Nanobody design against an Enterobacterales toxin

The target was a toxin from Enterobacterales, or possibly one domain of it. The site lay mainly on its helices, with a short strand alongside, and combined acidic side chains with aromatic and aliphatic ones. All structures and binding outcomes here were computed, not measured.

Target sequence: MYKLSELADEDIYNIASYTIRHFGVTQAKLYHENLAKVFELLAKNPELGAECNWICSDIRRFQYKKHGIYYITLSNDILISRVLHQSIDIDVQDFPEHE

Starting nanobody: EVQLVESGGGVVQPGGSLRLSCAASGFTVSKSNMYWYRQAAGIERELIASIFSSGNTDYVDSVKGRFTISRDNSENTMYLQMNSLRAEDTGLYYCAKRPPGGVGFPGSSDDDGYVWGQGTLVTVSS

Co-folded model of the target and the binder:
């Protein structure tokens, strides 16, 4: 089971908007559906992402195409904290408090 | 329990203005991503405006410059100011909130997991 932070939800919105503008709605829906499948995979296999302790404790990162998926393992779930393009400077980004 | 209640719809002439309200209970509007959708007869709901917990806003091209999404945190209410209304703006207007456990598609008519209000009708006619 996975949950999205409000910031991750906005990240995904922005990805969809960009993809619609540049590649059309069909490609945006495909990427969006595949991203949801990746979140399910990470929820079942939380150790797939690499530890990113320098950001904050318990955060992990999984690369999917051109985006890094940042998430925290909760007791029964994962929280998708951010979905950021690989070129973005992670040191200046905010990461949400879960719950 | 999470609830959304829309109000402010009515009949208006082309070129007129309306302000829609979305009163929220069960969560904090300023900490949530929230949306306005509309649905004309015979077509799917379309996303028209978004306001994010970050304060960022977004609009579809057909309403940019005419509609303004905002919120009032003291009243826990989201608004849609609609100016320069056109016949094409006629429809049922919904506010919406996405739950944290789902991945929805912006601009989709998919309402899986969304919290919706009952809708408020806007009719633009001469």
């Amino acid at each position: 089971m996975y949950k999205l932070s409000e910031l991750a939800d906005e990240d995904i919105y922005n990805i969809a908007s960009y993809t619609i503008r540049h590649f059309g709605v069909t490609q945006a829906k495909l990427y969006h559906e595949n991203l949801a499948k990746v979140f399910e995979l990470l929820a079942k296999n939380p150790e797939l992402g690499a530890e990113c302790n320098w950001i904050c404790s318990d955060i992990r990162r999984f690369q999917y195409k051109k985006h890094g998926i940042y998430y925290i393992t909760l007791s029964n779930d994962i929280l998708i904290s951010r979905v950021l393009h690989q070129s973005i400077d992670i040191d200046v980004q905010d990461f949400p408090e879960h719950e | 329990e999470v609830q959304l209640v829309e109000s402010g719809g009515g009949v208006v002439q082309p070129g007129g203005s309306l302000r829609l309200s979305c009163a929220a209970s069960g969560f904090t509007v300023s900490k949530s991503n929230m949306y306005w959708y509309r649905q004309a007869a015979g077509i799917e709901r379309e996303l028209i405006a978004s306001i994010f917990s970050s304060g960022n806003t977004d609009y579809v091209d057909s309403v940019k410059g005419r509609f303004t999404i905002s919120r009032d945190n003291s009243e826990n209410t989201m608004y849609l100011q609609m100016n320069s209304l056109r016949a094409e703006d006629t429809g049922l207007y919904y506010c919406a909130k996405r739950p944290p456990g789902g991945v929805g598609f912006p601009g989709s008519s998919d309402d899986d997991g969304y919290v919706w209000g009952q809708g408020t009708l806007v009719t633009v006619s001469s």

Numbering runs sequentially along each chain rather than by an antibody scheme. Each variant was built on, and compared with, the best design so far, called the parent sequence.

The first variant was F52K+N56H+P106F. In the binder's CDR2, Phe52 had rested on target Glu10 and Tyr13, and Asn56 had hydrogen-bonded to that glutamate; in CDR3, Pro106 had lain against target Tyr13 and Ala16. Computed binding went down sharply. No reliable complex emerged, so the cause could not be located.

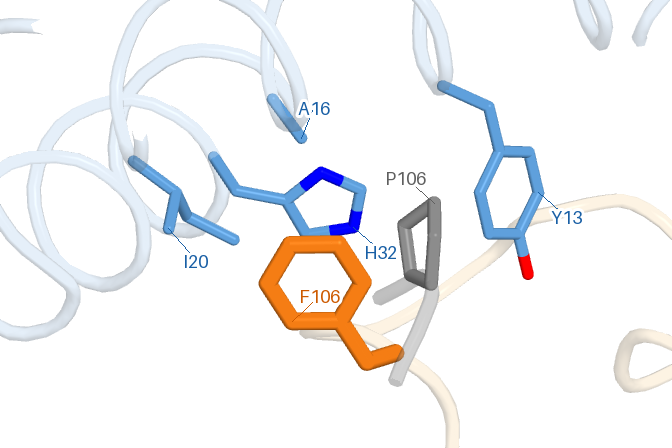
P106F near target Tyr13, Ala16, Ile20 and His32, with the old side chain gray, the new one orange and target residues blue. Throughout, dashed lines are the polar contacts of just the one model drawn; the discussion ignores those that don't recur across predictions.

D58L+P106Y replaced the same proline and CDR2 Asp58, which had hydrogen-bonded to target Tyr13. This variant was predicted to bind much worse. It could not be placed with confidence; leucine cannot supply that hydrogen bond, and losing proline may have loosened the loop.

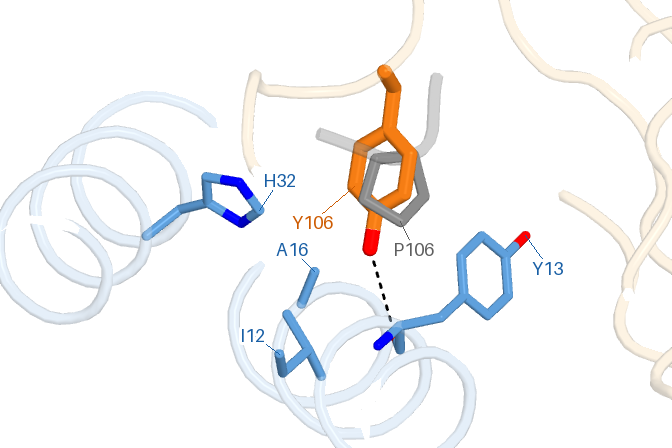
P106Y near target Ile12, Tyr13, Ala16 and His32.

G102F+V103F changed CDR3, where Gly102 had grazed target Leu4 and Val103 had sat among target Tyr2, Leu4, His32 and Phe39. The modelled interaction got stronger, and both edits were carried forward. Binder Phe103 kept those neighbors and also reached target Ile12, Leu35 and Ala36, while binder Phe102 remained peripheral. Fuller packing of this hydrophobic patch may have helped in this parent sequence, but neither edit was tested alone.

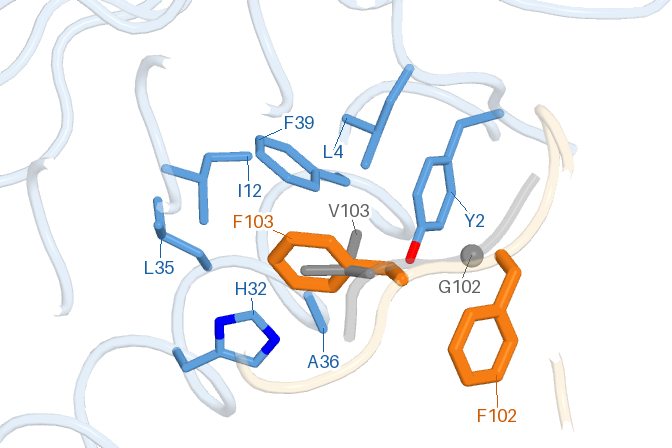
G102F+V103F with target Tyr2, Leu4, Ile12, His32, Leu35, Ala36 and Phe39.

N33S+F102S altered that peripheral phenylalanine and CDR1 Asn33, which had hydrogen-bonded to target Glu6 and Asp9. Predicted binding fell steeply, leaving no dependable structure. Serine may have been too short to maintain the asparagine's network.

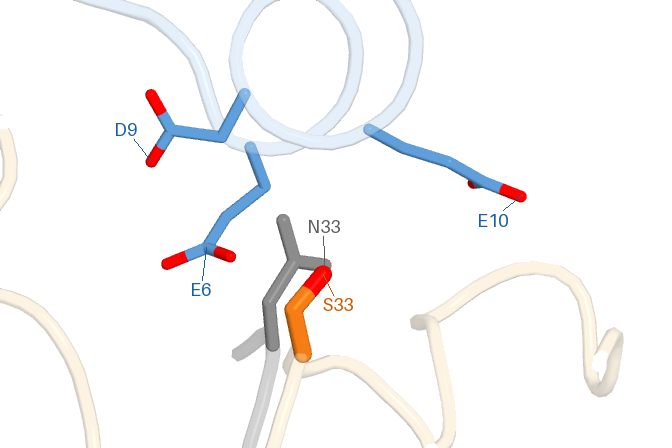
N33S beside target Glu6, Asp9 and Glu10.

S54T+D58Y+F103I changed binder Ser54 and Asp58, hydrogen-bond partners of target Glu10 and Tyr13 respectively, and the ring in the hydrophobic patch. The modelled interaction got much weaker. Binder Thr54 kept its bond, but Tyr58 only leaned on target Tyr13, and Ile103 no longer reached target Tyr2 or Leu35. The backbone bond between binder Pro100 and target Leu4 also disappeared. Lost hydrogen bonds plausibly contributed.

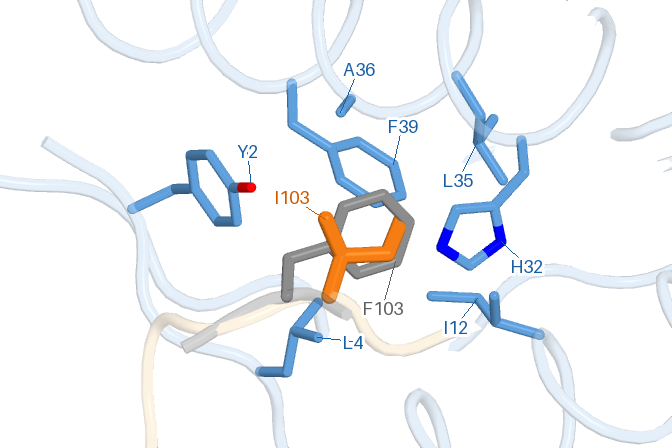
F103I among target Tyr2, Leu4, Ile12, His32, Leu35, Ala36 and Phe39.

S50R+F52R put arginines in place of binder Ser50, which had hydrogen-bonded to target Tyr13, and Phe52, which had lain against it. Computed binding dropped a long way. No credible arrangement was found, perhaps because long, charged side chains crowded the tyrosine.

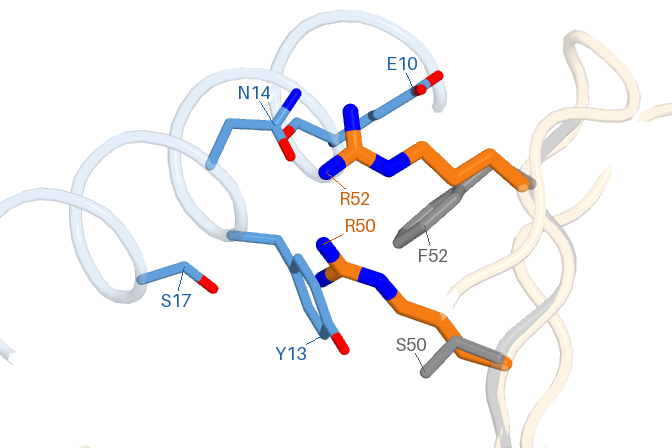
S50R+F52R laid onto the parent's pose, with target Glu10, Tyr13, Asn14 and Ser17.

F52N+G101W removed the binder's ring over target Glu10 and Tyr13 and enlarged binder Gly101, which had brushed target Tyr2. The pair was predicted to bind far worse. Without a trustworthy complex, lost aromatic packing and a crowded loop both remained possible causes.

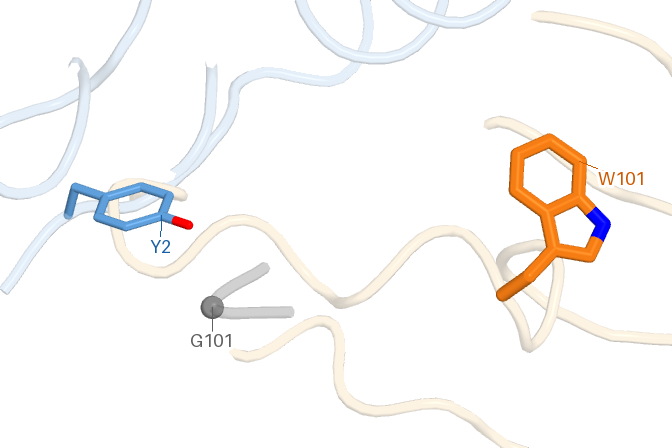
G101W laid onto the parent's pose, beside target Tyr2.

N33S+P106L revisited the binder's asparagine at target Glu6 and Asp9 and its proline at target Tyr13 and Ala16. The modelled interaction weakened greatly. The nanobody shifted: its Ser33 scarcely reached the acidic pair, its Leu106 lay on target Ile20 and His32, and its Tyr35 lost a hydrogen bond to target Asp9. One or both original residues probably helped hold the binder in register.

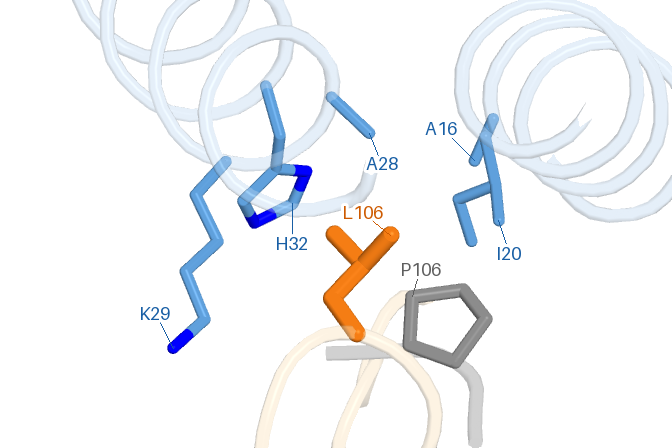
P106L with the old binder laid onto the new pose, near target Ala16, Ile20, Ala28, Lys29 and His32.

S50E+P100E+F105L replaced the binder's serine at target Tyr13, its proline at target Leu4, and its Phe105, which had spanned target Ala16, Ile20, Ala28, Lys29 and His32. Computed binding went far down, and the placement was uncertain. Added negative charge may have suited the acidic site poorly.

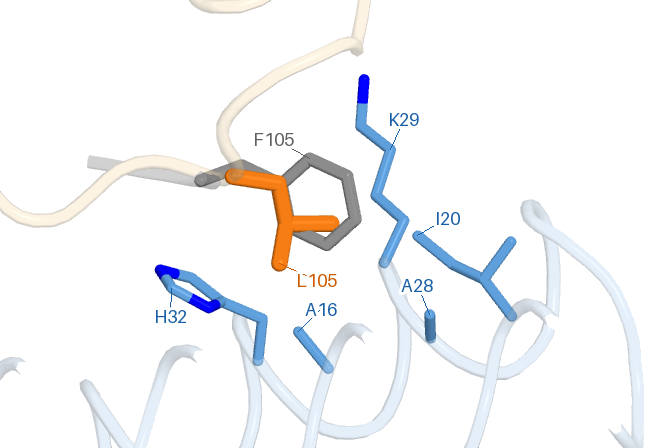
F105L with target Ala16, Ile20, Ala28, Lys29 and His32.

In S53A+P99K+G107W, binder Ser53 had only skimmed target Glu6 and Leu7, while binder Pro99 and Gly107 had made no lasting contact. The variant was predicted to bind better and became the parent sequence. Binder Trp107 covered target Tyr13, Ala16, Ser17 and Ile20, whereas the other new residues added no contacts. Burying this helix face probably outweighed the loss of some polar contacts with target Glu6 and Leu4, although the tryptophan was not tested alone.

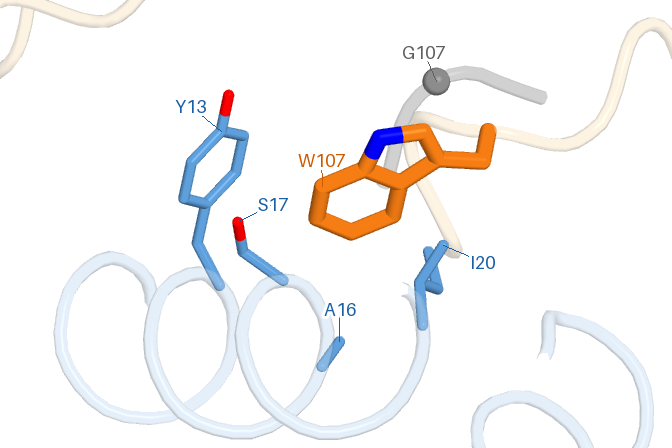
G107W with target Tyr13, Ala16, Ser17 and Ile20.

S50R+R98Y changed the binder's serine at target Tyr13 and CDR3 Arg98, which had formed salt bridges with target Glu6 and Asp9. The modelled interaction became far weaker, with no convincing complex. Arginine at binder position 50 was again a suspect, though the bulky tyrosine could also have interfered.

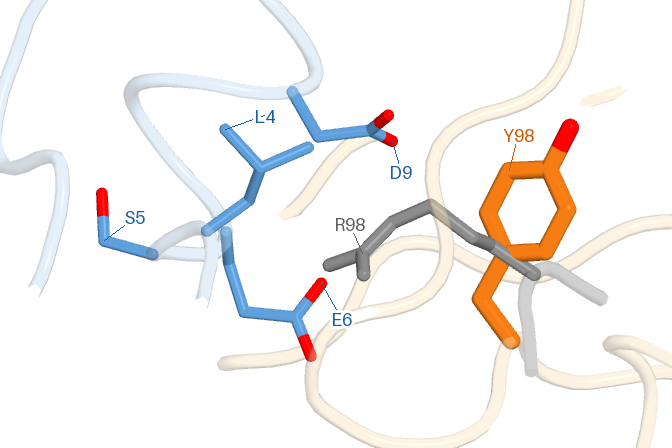
R98Y near target Leu4, Ser5, Glu6 and Asp9.

R98S+F103L exchanged that salt-bridging arginine and the binder's phenylalanine in the hydrophobic patch. Computed binding stayed about level, and the parent sequence was retained. Binder Ser98 hardly reached target Asp9, Leu103 kept most of the patch, and Asn33 regained a hydrogen bond to target Glu6. The salt bridges thus seemed dispensable, unless the other changes compensated.

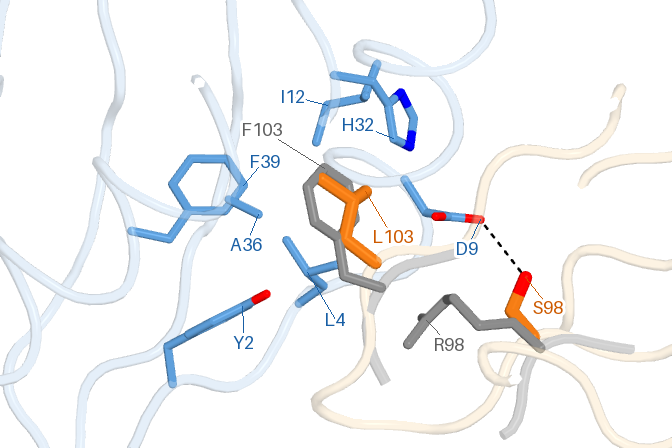
R98S+F103L with target Tyr2, Leu4, Asp9, Ile12, His32, Ala36 and Phe39.

S50P+F105L replaced the binder's hydroxyl at target Tyr13 and its Phe105, which by then lay on target Val25, Ala28, Lys29 and His32. This variant was predicted to bind worse. Binder Pro50 touched the tyrosine without a hydrogen bond, and Leu105 reached only target Lys29 and His32. Either loss could have accounted for the decline.

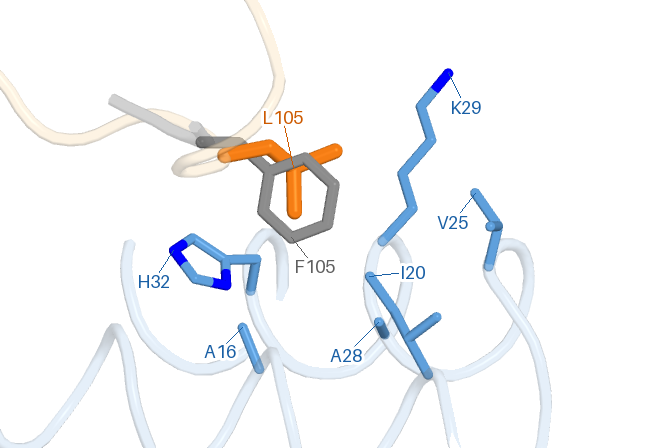
F105L near target Ala16, Ile20, Val25, Ala28, Lys29 and His32.

D58S+G104A+F105P altered the same phenylalanine, the binder's aspartate at target Tyr13, and binder Gly104, whose backbone had bonded to target His32. A large fall in computed binding followed. Both hydrogen bonds vanished, binder Pro105 touched only target His32, and binder Trp107 slid from target Tyr13 and Ser17 toward Ala28 and Lys29. The more restricted backbone may have reshaped CDR3.

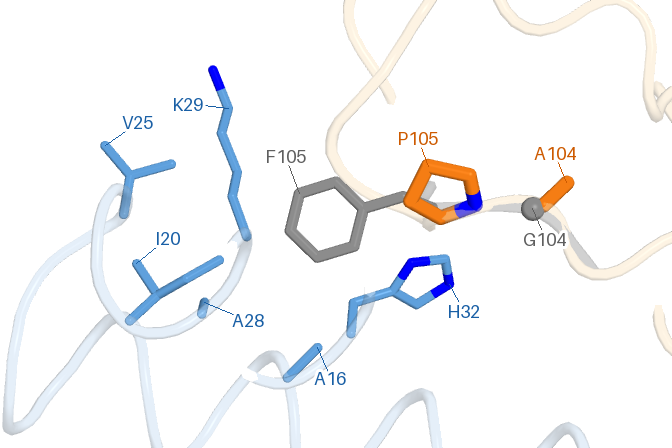
G104A+F105P near target Ala16, Ile20, Val25, Ala28, Lys29 and His32.

Y35A+W107P replaced CDR1 Tyr35, which had bonded to target Asp9 and touched target Tyr13, and the binder's tryptophan on the helix face. The modelled interaction got much weaker. Neither new residue made steady contact, and binder Ser50 also let go of target Tyr13, suggesting that at least one of the aromatic residues supported this region.

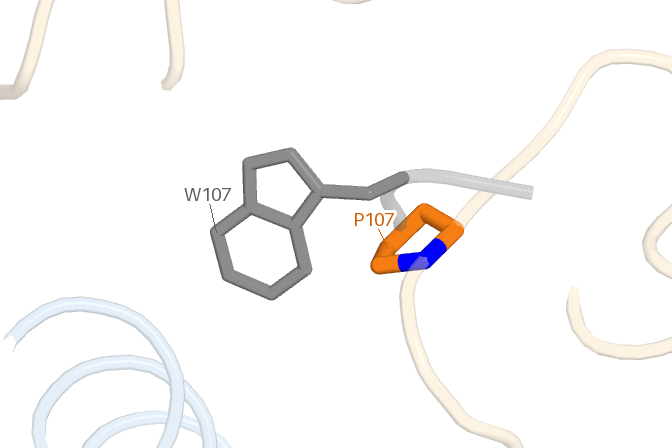
W107P with the old binder laid onto the new pose and no target residue close enough to draw.

F103V+D111P restored valine where the binder's phenylalanine had filled the hydrophobic patch, and changed CDR3 Asp111, which had no steady target contact. Computed binding went up, and both edits were kept. Binder Val103 gave up target Ile12 and Leu35, Pro111 made no steady contact, and Pro100 regained its backbone bond to target Leu4. The new proline may have steadied the loop, or valine may have fitted the altered CDR3 better; the contacts did not settle which.

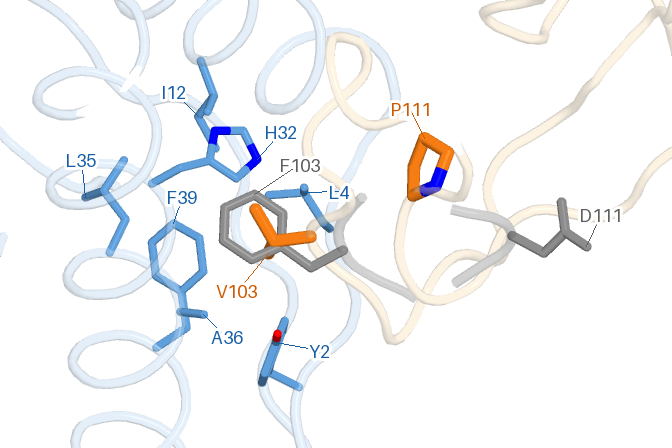
F103V+D111P with target Tyr2, Leu4, Ile12, His32, Leu35, Ala36 and Phe39.

The best design overall carried S53A+P99K+G102F+G107W+D111P and was predicted to bind far better than the starting nanobody.

Final sequence: EVQLVESGGGVVQPGGSLRLSCAASGFTVSKSNMYWYRQAAGIERELIASIFASGNTDYVDSVKGRFTISRDNSENTMYLQMNSLRAEDTGLYYCAKRKPGFVGFPWSSDPDGYVWGQGTLVTVSS

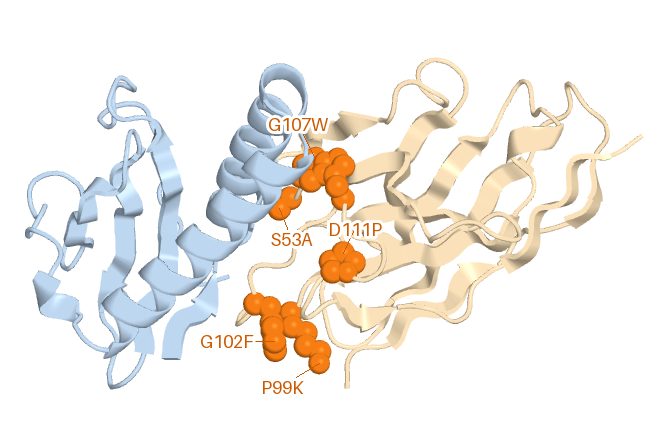
The final complex, with the target pale blue, the binder pale orange and side chains that differ from the start as orange spheres.

The predictions favored a binder that surrounded target Tyr13 and hydrogen-bonded to the nearby acids, although edits always came in groups and individual roles remained inferences. On the binder, that meant Asn33 and Tyr35 at the target's Glu6 and Asp9 pair, small polar residues at 54 and 56 facing target Glu10, and Ser50, Phe52 and Asp58 around the tyrosine. In CDR3 they favored a backbone bond from Pro100 to target Leu4 and a hydrophobic residue at 103, where larger was not consistently better. These were followed by Gly104, Phe105, Pro106 and Trp107, which laid their backbone and rings across the target's helices. Binder Arg98 appeared more negotiable. The predictions went against variants that put charge at binder positions 50 or 52, shortened Asn33, replaced Asp58, enlarged Pro106, or removed aromatic rings at 35, 52, 105 or 107.